The starting design is a nanobody set against several strands and adjoining loops of a bacterial cytoplasmic protein.

Target sequence: MSGHRDPGLDTLLDLDGQMLFVDPEGGHWVKFIVTRVPASPEKPHGLDYSLTLHGPSGERLVGFDNAHPVGRGRRGEPMDHRHRLQTVKPYAYEDAATLLADFWQAVDAVLKERGAL

Starting nanobody: QVQLVESGGGLVQPGGSLRLSCVASGFAFSDYSDLIVGWFRQAPGKEREGLSLINVGPSGNTSYSDSVKGRFTISRDNAKNTVYLQMNSLKPEDTAVYYCVANGFVGSRSFEYWGQGTQVTVSS

Predicted structure:
Amino acid sequence: MSGHRDPGLDTLLDLDGQMLFVDPEGGHWVKFIVTRVPASPEKPHGLDYSLTLHGPSGERLVGFDNAHPVGRGRRGEPMDHRHRLQTVKPYAYEDAATLLADFWQAVDAVLKERGAL
Amino acid sequence: QVQLVESGGGLVQPGGSLRLSCVASGFAFSDYSDLIVGWFRQAPGKEREGLSLINVGPSGNTSYSDSVKGRFTISRDNAKNTVYLQMNSLKPEDTAVYYCVANGFVGSRSFEYWGQGTQVTVSS
Repeated sequence: MSGHRDPGLDTLLDLDGQMLFVDPEGGHWVKFIVTRVPASPEKPHGLDYSLTLHGPSGERLVGFDNAHPVGRGRRGEPMDHRHRLQTVKPYAYEDAATLLADFWQAVDAVLKERGAL
Repeated sequence: QVQLVESGGGLVQPGGSLRLSCVASGFAFSDYSDLIVGWFRQAPGKEREGLSLINVGPSGNTSYSDSVKGRFTISRDNAKNTVYLQMNSLKPEDTAVYYCVANGFVGSRSFEYWGQGTQVTVSS
């Protein structure tokens, strides 16, 4: 039981279905989709998640997700990925608290780059 | 063919109210477990701004920008494939073209559809 601890998991799960504007002009907003699924080699944490930032045209600017394969996924490898604009990189899931911190940090960076604060 | 069609815009006096409708066709809200529908507006010479969002899936969660919080209410009627924006206490600065937007995922790809917009003018 202690070996399956995931700090921040309850907080992450409580965010499911939430969305909010993150800049004063109302042009940027975030969406959280999080559900529990059976654990597997592709989803060893037992989660489907998609944390996204969207811009004024609805375009995804930041994404942290493991709900979709990206590129050529291999059997037994985690599917966790992060997106920034057109760039996709593997993401090393540690725990839910770290995931949320990394997501908000990426959101802040993009908002600053776009002058949306 | 996927379409979003806004209606309910028009001319209204300051302090008045309008109710906008956004009817979706070519897909059903019920086909998606998480589909976000939102209202955005654009005034002449300004950037487009988001006003309100609703998850038309089971959660039903809503969100509002600070500029309209307390004055505007978003709602949905999934049986009619429709989202509404009730706009109360309208001000001249609410004058803009109002757009309905649907945002979601199909497999690994995001999608978004925009309506053509409906004009709202708040003036004496």

Residues are numbered sequentially along each chain, not by an antibody scheme. All structures and outcomes here are computational predictions, assessed at the interface rather than measured.

The binder's Ile36 (CDR1) and Leu53 (CDR2) together cover a hydrophobic patch formed by target Met19, Phe21 and Trp29. Around them, binder Gly50, Asn61 and Ser63 hydrogen-bond to the target backbone at Gly26, Gly17 and Met19, respectively. CDR3 reaches target Trp29, Gly58 and His68. This design is the current lead as the trials begin.

## Trial 1: E112R

Binder Glu112, in CDR3, rests against target Gly58, and E112R reverses its charge. The variant is predicted to bind more weakly and is set aside. It cannot be placed reliably on the target, so its contacts offer no explanation.

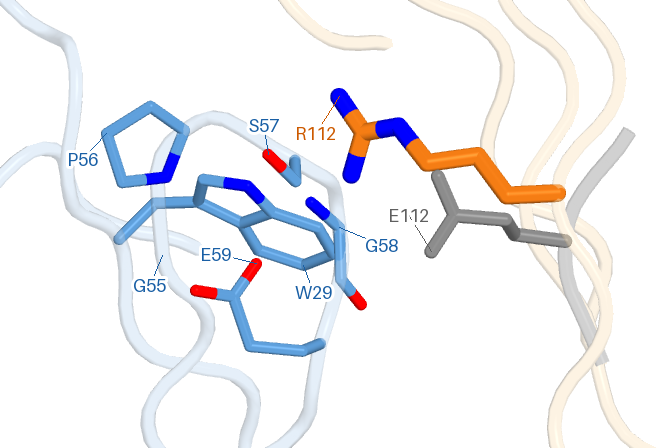
E112R beside target Trp29 and the Gly55 to Glu59 segment, with the old side chain gray, the new one orange and target residues blue. Throughout, dashed lines are the polar contacts of just the one model drawn; some don't hold up in repeat predictions, and the text doesn't count them.

## Trial 2: D34T

D34T removes a CDR1 carboxylate that touches target Ile33 and lies near the similarly charged target Asp16. Predicted binding is weaker, and Asp34 stays. No dependable pose emerges, but any relief of repulsion seems outweighed by something else the aspartate provides.

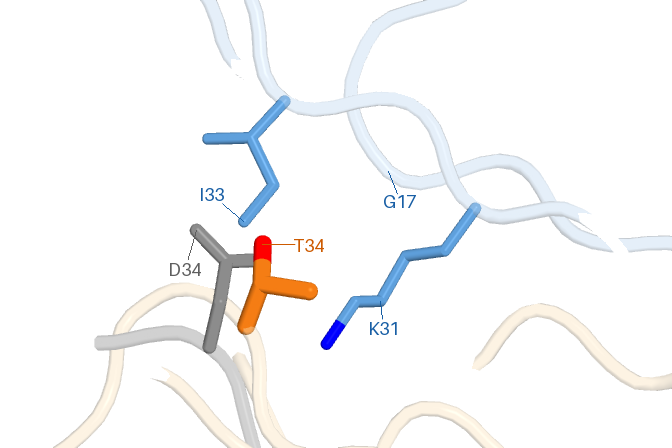
D34T with target Gly17, Lys31 and Ile33.

## Trial 3: D34P and E112Q

This pair neutralizes binder Asp34, beside target Ile33 and Asp16, and binder Glu112, against target Gly58. By the model, the variant is less likely to bind, and neither mutation is kept. Its placement is uncertain, and proline's backbone constraint cannot be separated from the loss of either charge.

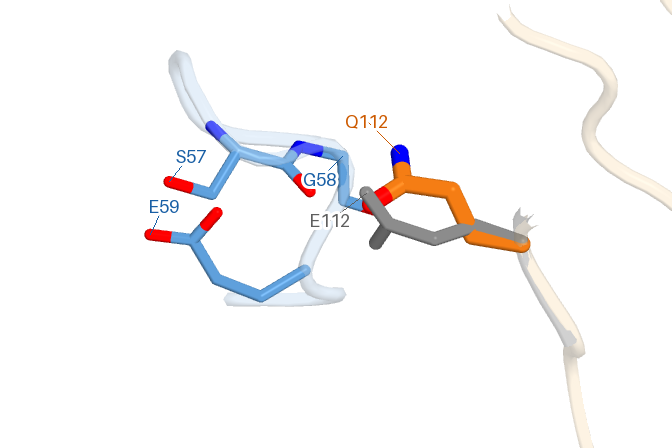
E112Q near target Ser57, Gly58 and Glu59, with the variant superimposed on the earlier design's pose.

## Trial 4: I54L

Binder Ile54, in CDR2, only grazes target Met19. With I54L, predicted binding is essentially unchanged, and the current lead stands. Leucine is just as peripheral, which probably explains the tolerance, while binder Phe105 gains contact with target His68 to no evident benefit.

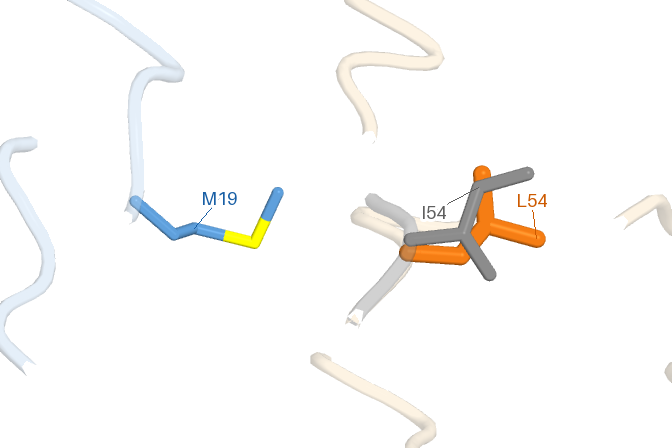
I54L beside target Met19.

## Trial 5: S110E

S110E places an acid in CDR3, where serine makes no consistent contact with the target. The variant is predicted to bind far more tightly and becomes the current lead. Glu110 forms salt bridges with target Lys31 and Arg60, and binder Asn55 gains a hydrogen bond to the backbone of target Gly17. The likely reason is that an idle position now complements a basic patch.

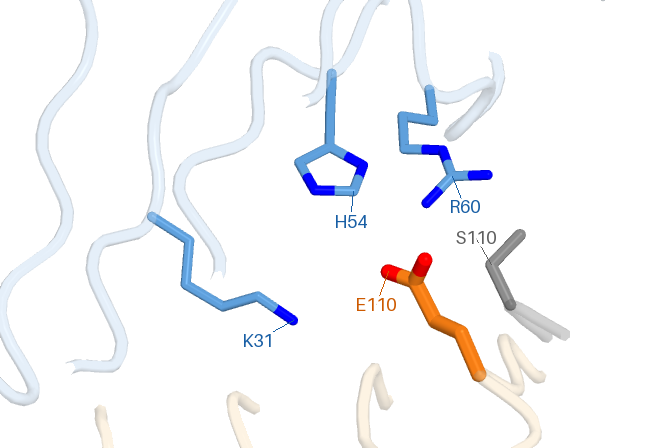
S110E with target Lys31, His54 and Arg60.

## Trial 6: N103Y

In the current lead, Asn103 of CDR3 lies against target Trp29 and hydrogen-bonds to target Lys31. N103Y is computed to be strongly unfavorable and is dropped. Tyrosine still meets Trp29, but the Lys31 bond disappears, as does the bond from binder Asn55 to target Gly17. The ring is probably too bulky to reproduce the small amide's geometry.

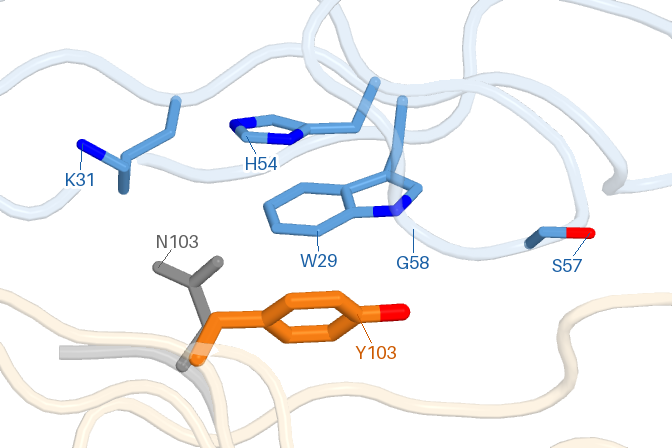
N103Y among target Trp29, Lys31, His54, Ser57 and Gly58.

## Trial 7: E110W

E110W puts a large aromatic in place of the binder glutamate paired with target Lys31 and Arg60. A much weaker binder is expected, so Glu110 remains. Tryptophan leans on target His54 and makes neither salt bridge, and the hydrogen bonds from binder Asn55 and Asn103 are lost too. Aromatic packing appears to be a poor substitute for charge pairing here.

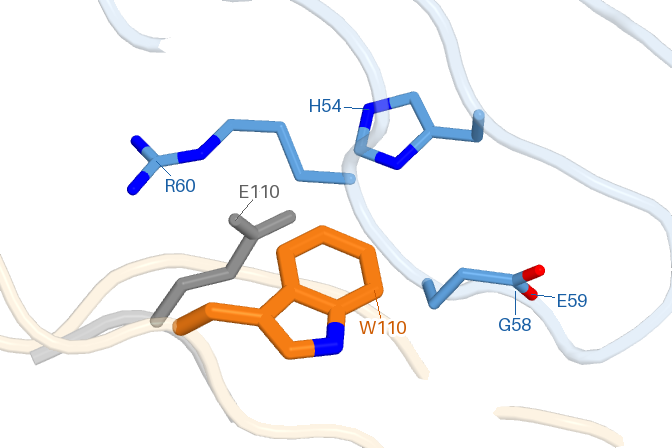
E110W near target His54, Gly58, Glu59 and Arg60, with the old binder superimposed on the new pose.

## Trial 8: E110D and E112D

Both mutations shorten a CDR3 acid by one methylene: Glu110, which bridges target Lys31 and Arg60, and Glu112, which touches target Gly58. Predicted binding is stronger, and both pass into the current lead. Asp112 keeps the Gly58 contact, while Asp110 sits against Arg60 without the earlier salt bridges in this structure. The contacts do not explain the gain, and neither mutation can be credited alone.

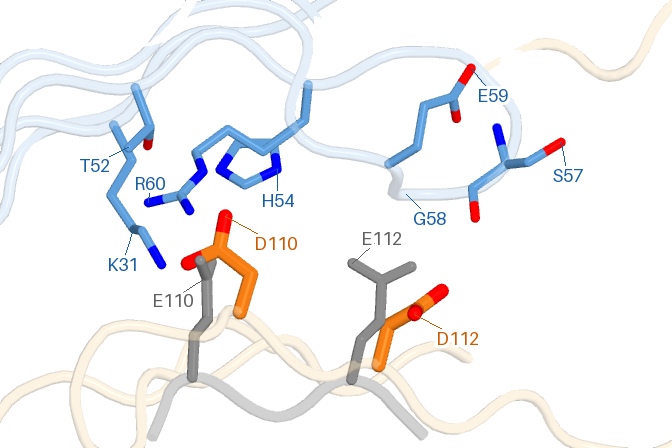
E110D and E112D with target Lys31, Thr52, His54 and the Ser57 to Arg60 segment.

## Trial 9: F105Q

Binder Phe105, in CDR3, brushes target Ser50, Arg60 and Ala67. F105Q is computed to be favorable and joins the current lead. The glutamine hydrogen-bonds to Ser50, suggesting that this largely polar spot suits an amide better than a loosely seated hydrophobic ring.

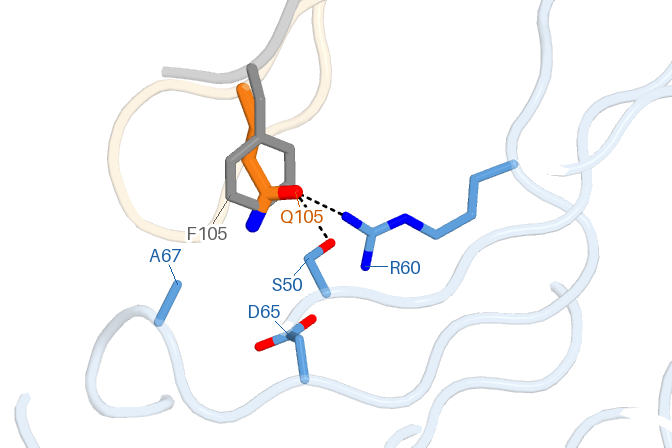
F105Q with target Ser50, Arg60, Asp65 and Ala67.

## Trial 10: D112K

D112K turns the binder's short acid against target Gly58 into a long base. The model makes this variant far less likely to bind, and Asp112 is retained. Lysine touches target Ser57 and Gly58. Binder Asn103 trades its hydrogen bond with target Lys31 for one with the Gly58 backbone, and binder Asn55 loses its bond to target Gly17. Together with E112R, this suggests that a long cationic side chain here disturbs the wider interface.

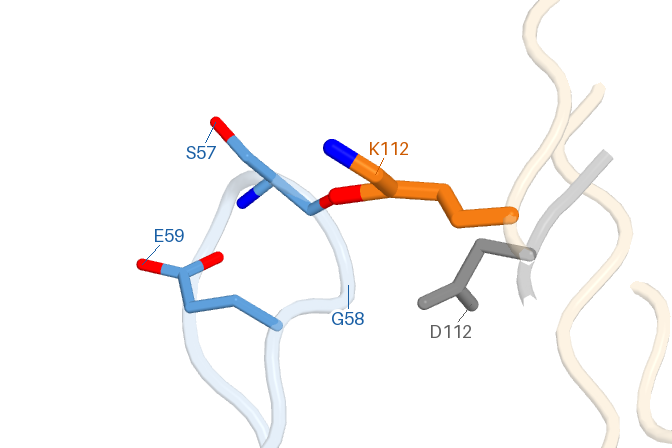
D112K beside target Ser57, Gly58 and Glu59.

## Trial 11: L53F and S108N

L53F enlarges the CDR2 leucine seated on target Met19, Phe21 and Trp29, while S108N alters a CDR3 serine that skims target His68. The pair is predicted to bind much more weakly and is not kept. Phe53 meets the same target residues, Asn108 rests on His68, and binder Phe40 reaches Trp29. However, binder Ile36 leaves Trp29, binder Asn55 leaves Met19, and binder Asn61 loses its bond to target Gly17. The larger ring may displace its neighbors, although S108N could also contribute.

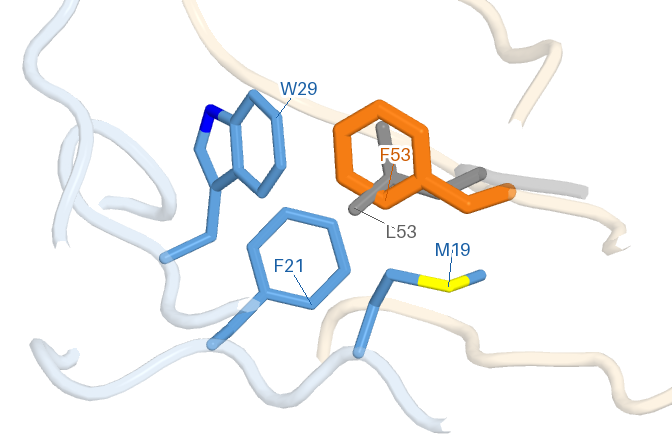
L53F against target Met19, Phe21 and Trp29.

## Trial 12: N61S

Binder Asn61, in CDR2, touches target Gly17 and hydrogen-bonds to its backbone. N61S leaves predicted binding about level and is not adopted. Serine instead bonds to target Gln18 and contacts target Met19, so one set of interactions plausibly compensates for the other.

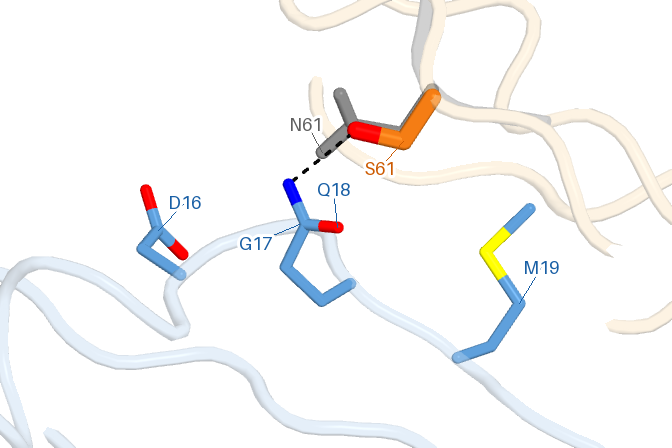
N61S with target Asp16, Gly17, Gln18 and Met19.

## Trial 13: G107T

G107T adds a branched side chain to a CDR3 glycine in marginal contact with target His68. The mutation is computed to be roughly neutral, and the current lead is unchanged. Threonine finds no lasting partner on the target, while binder Asn61 picks up contact with target Met19. Position 107 seems to contribute little directly.

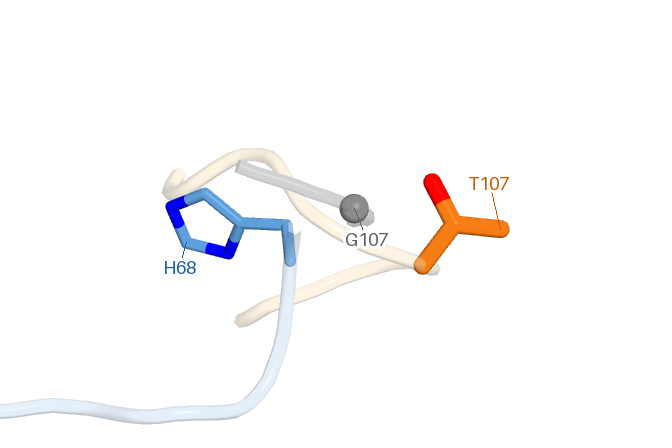
G107T near target His68.

## Trial 14: I36E

Binder Ile36 nestles against target Met19, Trp29 and Lys31, and I36E makes it acidic. Predicted binding is far weaker, so isoleucine stays. No reliable pose is obtained, but burying a carboxylate against methionine and tryptophan probably costs more than pairing with Lys31 could repay.

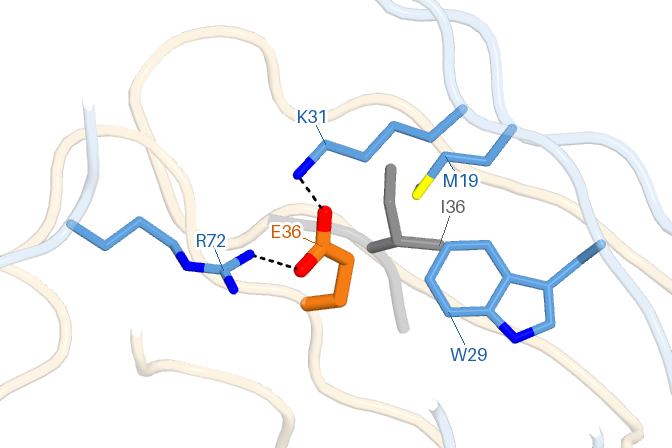
I36E with target Met19, Trp29, Lys31 and Arg72.

## Trial 15: D112Y

D112Y replaces the binder aspartate at target Gly58 with a neutral aromatic. The variant is expected to be a far weaker binder and is discarded. Tyrosine nevertheless hydrogen-bonds to the Gly58 backbone and lies along target Gly58 and Glu59, while binder Asp34 is no longer close to target Asp16. These contacts do not account for the loss, though the variants at position 112 collectively suggest a preference for a compact acid.

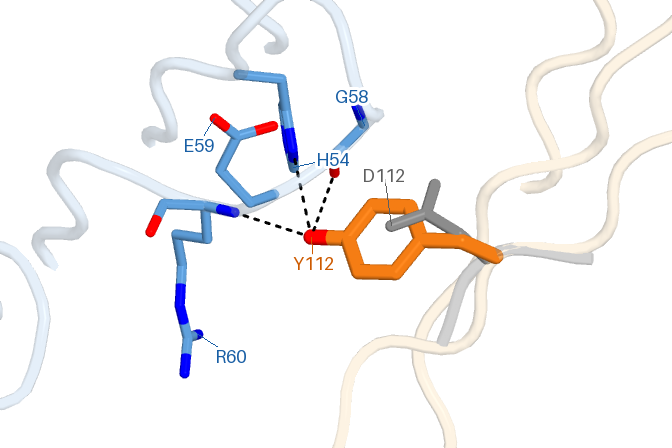
D112Y with target His54, Gly58, Glu59 and Arg60.

## Trial 16: L53W and I54V

These CDR2 mutations enlarge Leu53, which covers target Met19, Phe21 and Trp29, and trim Ile54, which scarcely reaches Met19. The combination is computed to be highly unfavorable, and the current lead holds. The variant has no trustworthy pose. Crowding by tryptophan would fit the result with L53F, but neither aromatic is tested alone.

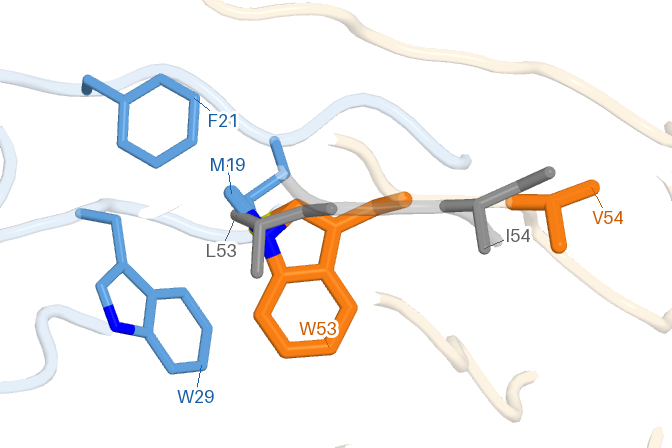
L53W and I54V with target Met19, Phe21 and Trp29.

## The resulting design and what the predictions favor

The best design overall is that of trial 9, which differs from the start by F105Q, S110D and E112D and is predicted to bind far more tightly. Its interface is modelled with confidence, and in this final structure binder Asp110 forms a salt bridge with target Arg60.

Final nanobody: QVQLVESGGGLVQPGGSLRLSCVASGFAFSDYSDLIVGWFRQAPGKEREGLSLINVGPSGNTSYSDSVKGRFTISRDNAKNTVYLQMNSLKPEDTAVYYCVANGQVGSRDFDYWGQGTQVTVSS

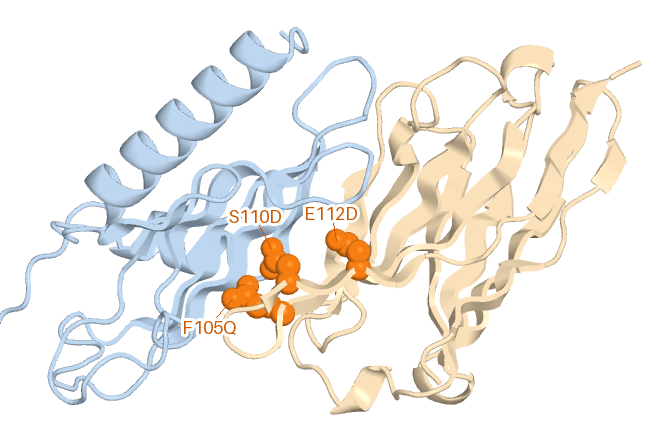
The whole final complex, with the target pale blue, the binder pale orange and side chains that differ from the start as orange spheres.

The predictions favor a binder that covers target Met19, Phe21 and Trp29 with medium-sized aliphatic side chains, Ile36 and Leu53, surrounded by hydrogen bonds to the target backbone from binder positions 50, 55, 61 and 63. In CDR3 they favor an acid at 110 facing the target's Lys31 and Arg60 patch, a compact acid at 112 beside target Gly58, a small amide at 103 for target Lys31, and glutamine at 105 for target Ser50. Binder positions 54, 61 and 107 tolerate the modest changes tried.

The predictions argue against an acid at binder position 36, bulky aromatics at 103, 110, 112 and probably 53, and basic residues at 112. They also favor keeping binder Asp34, even though it sits near a like charge on the target.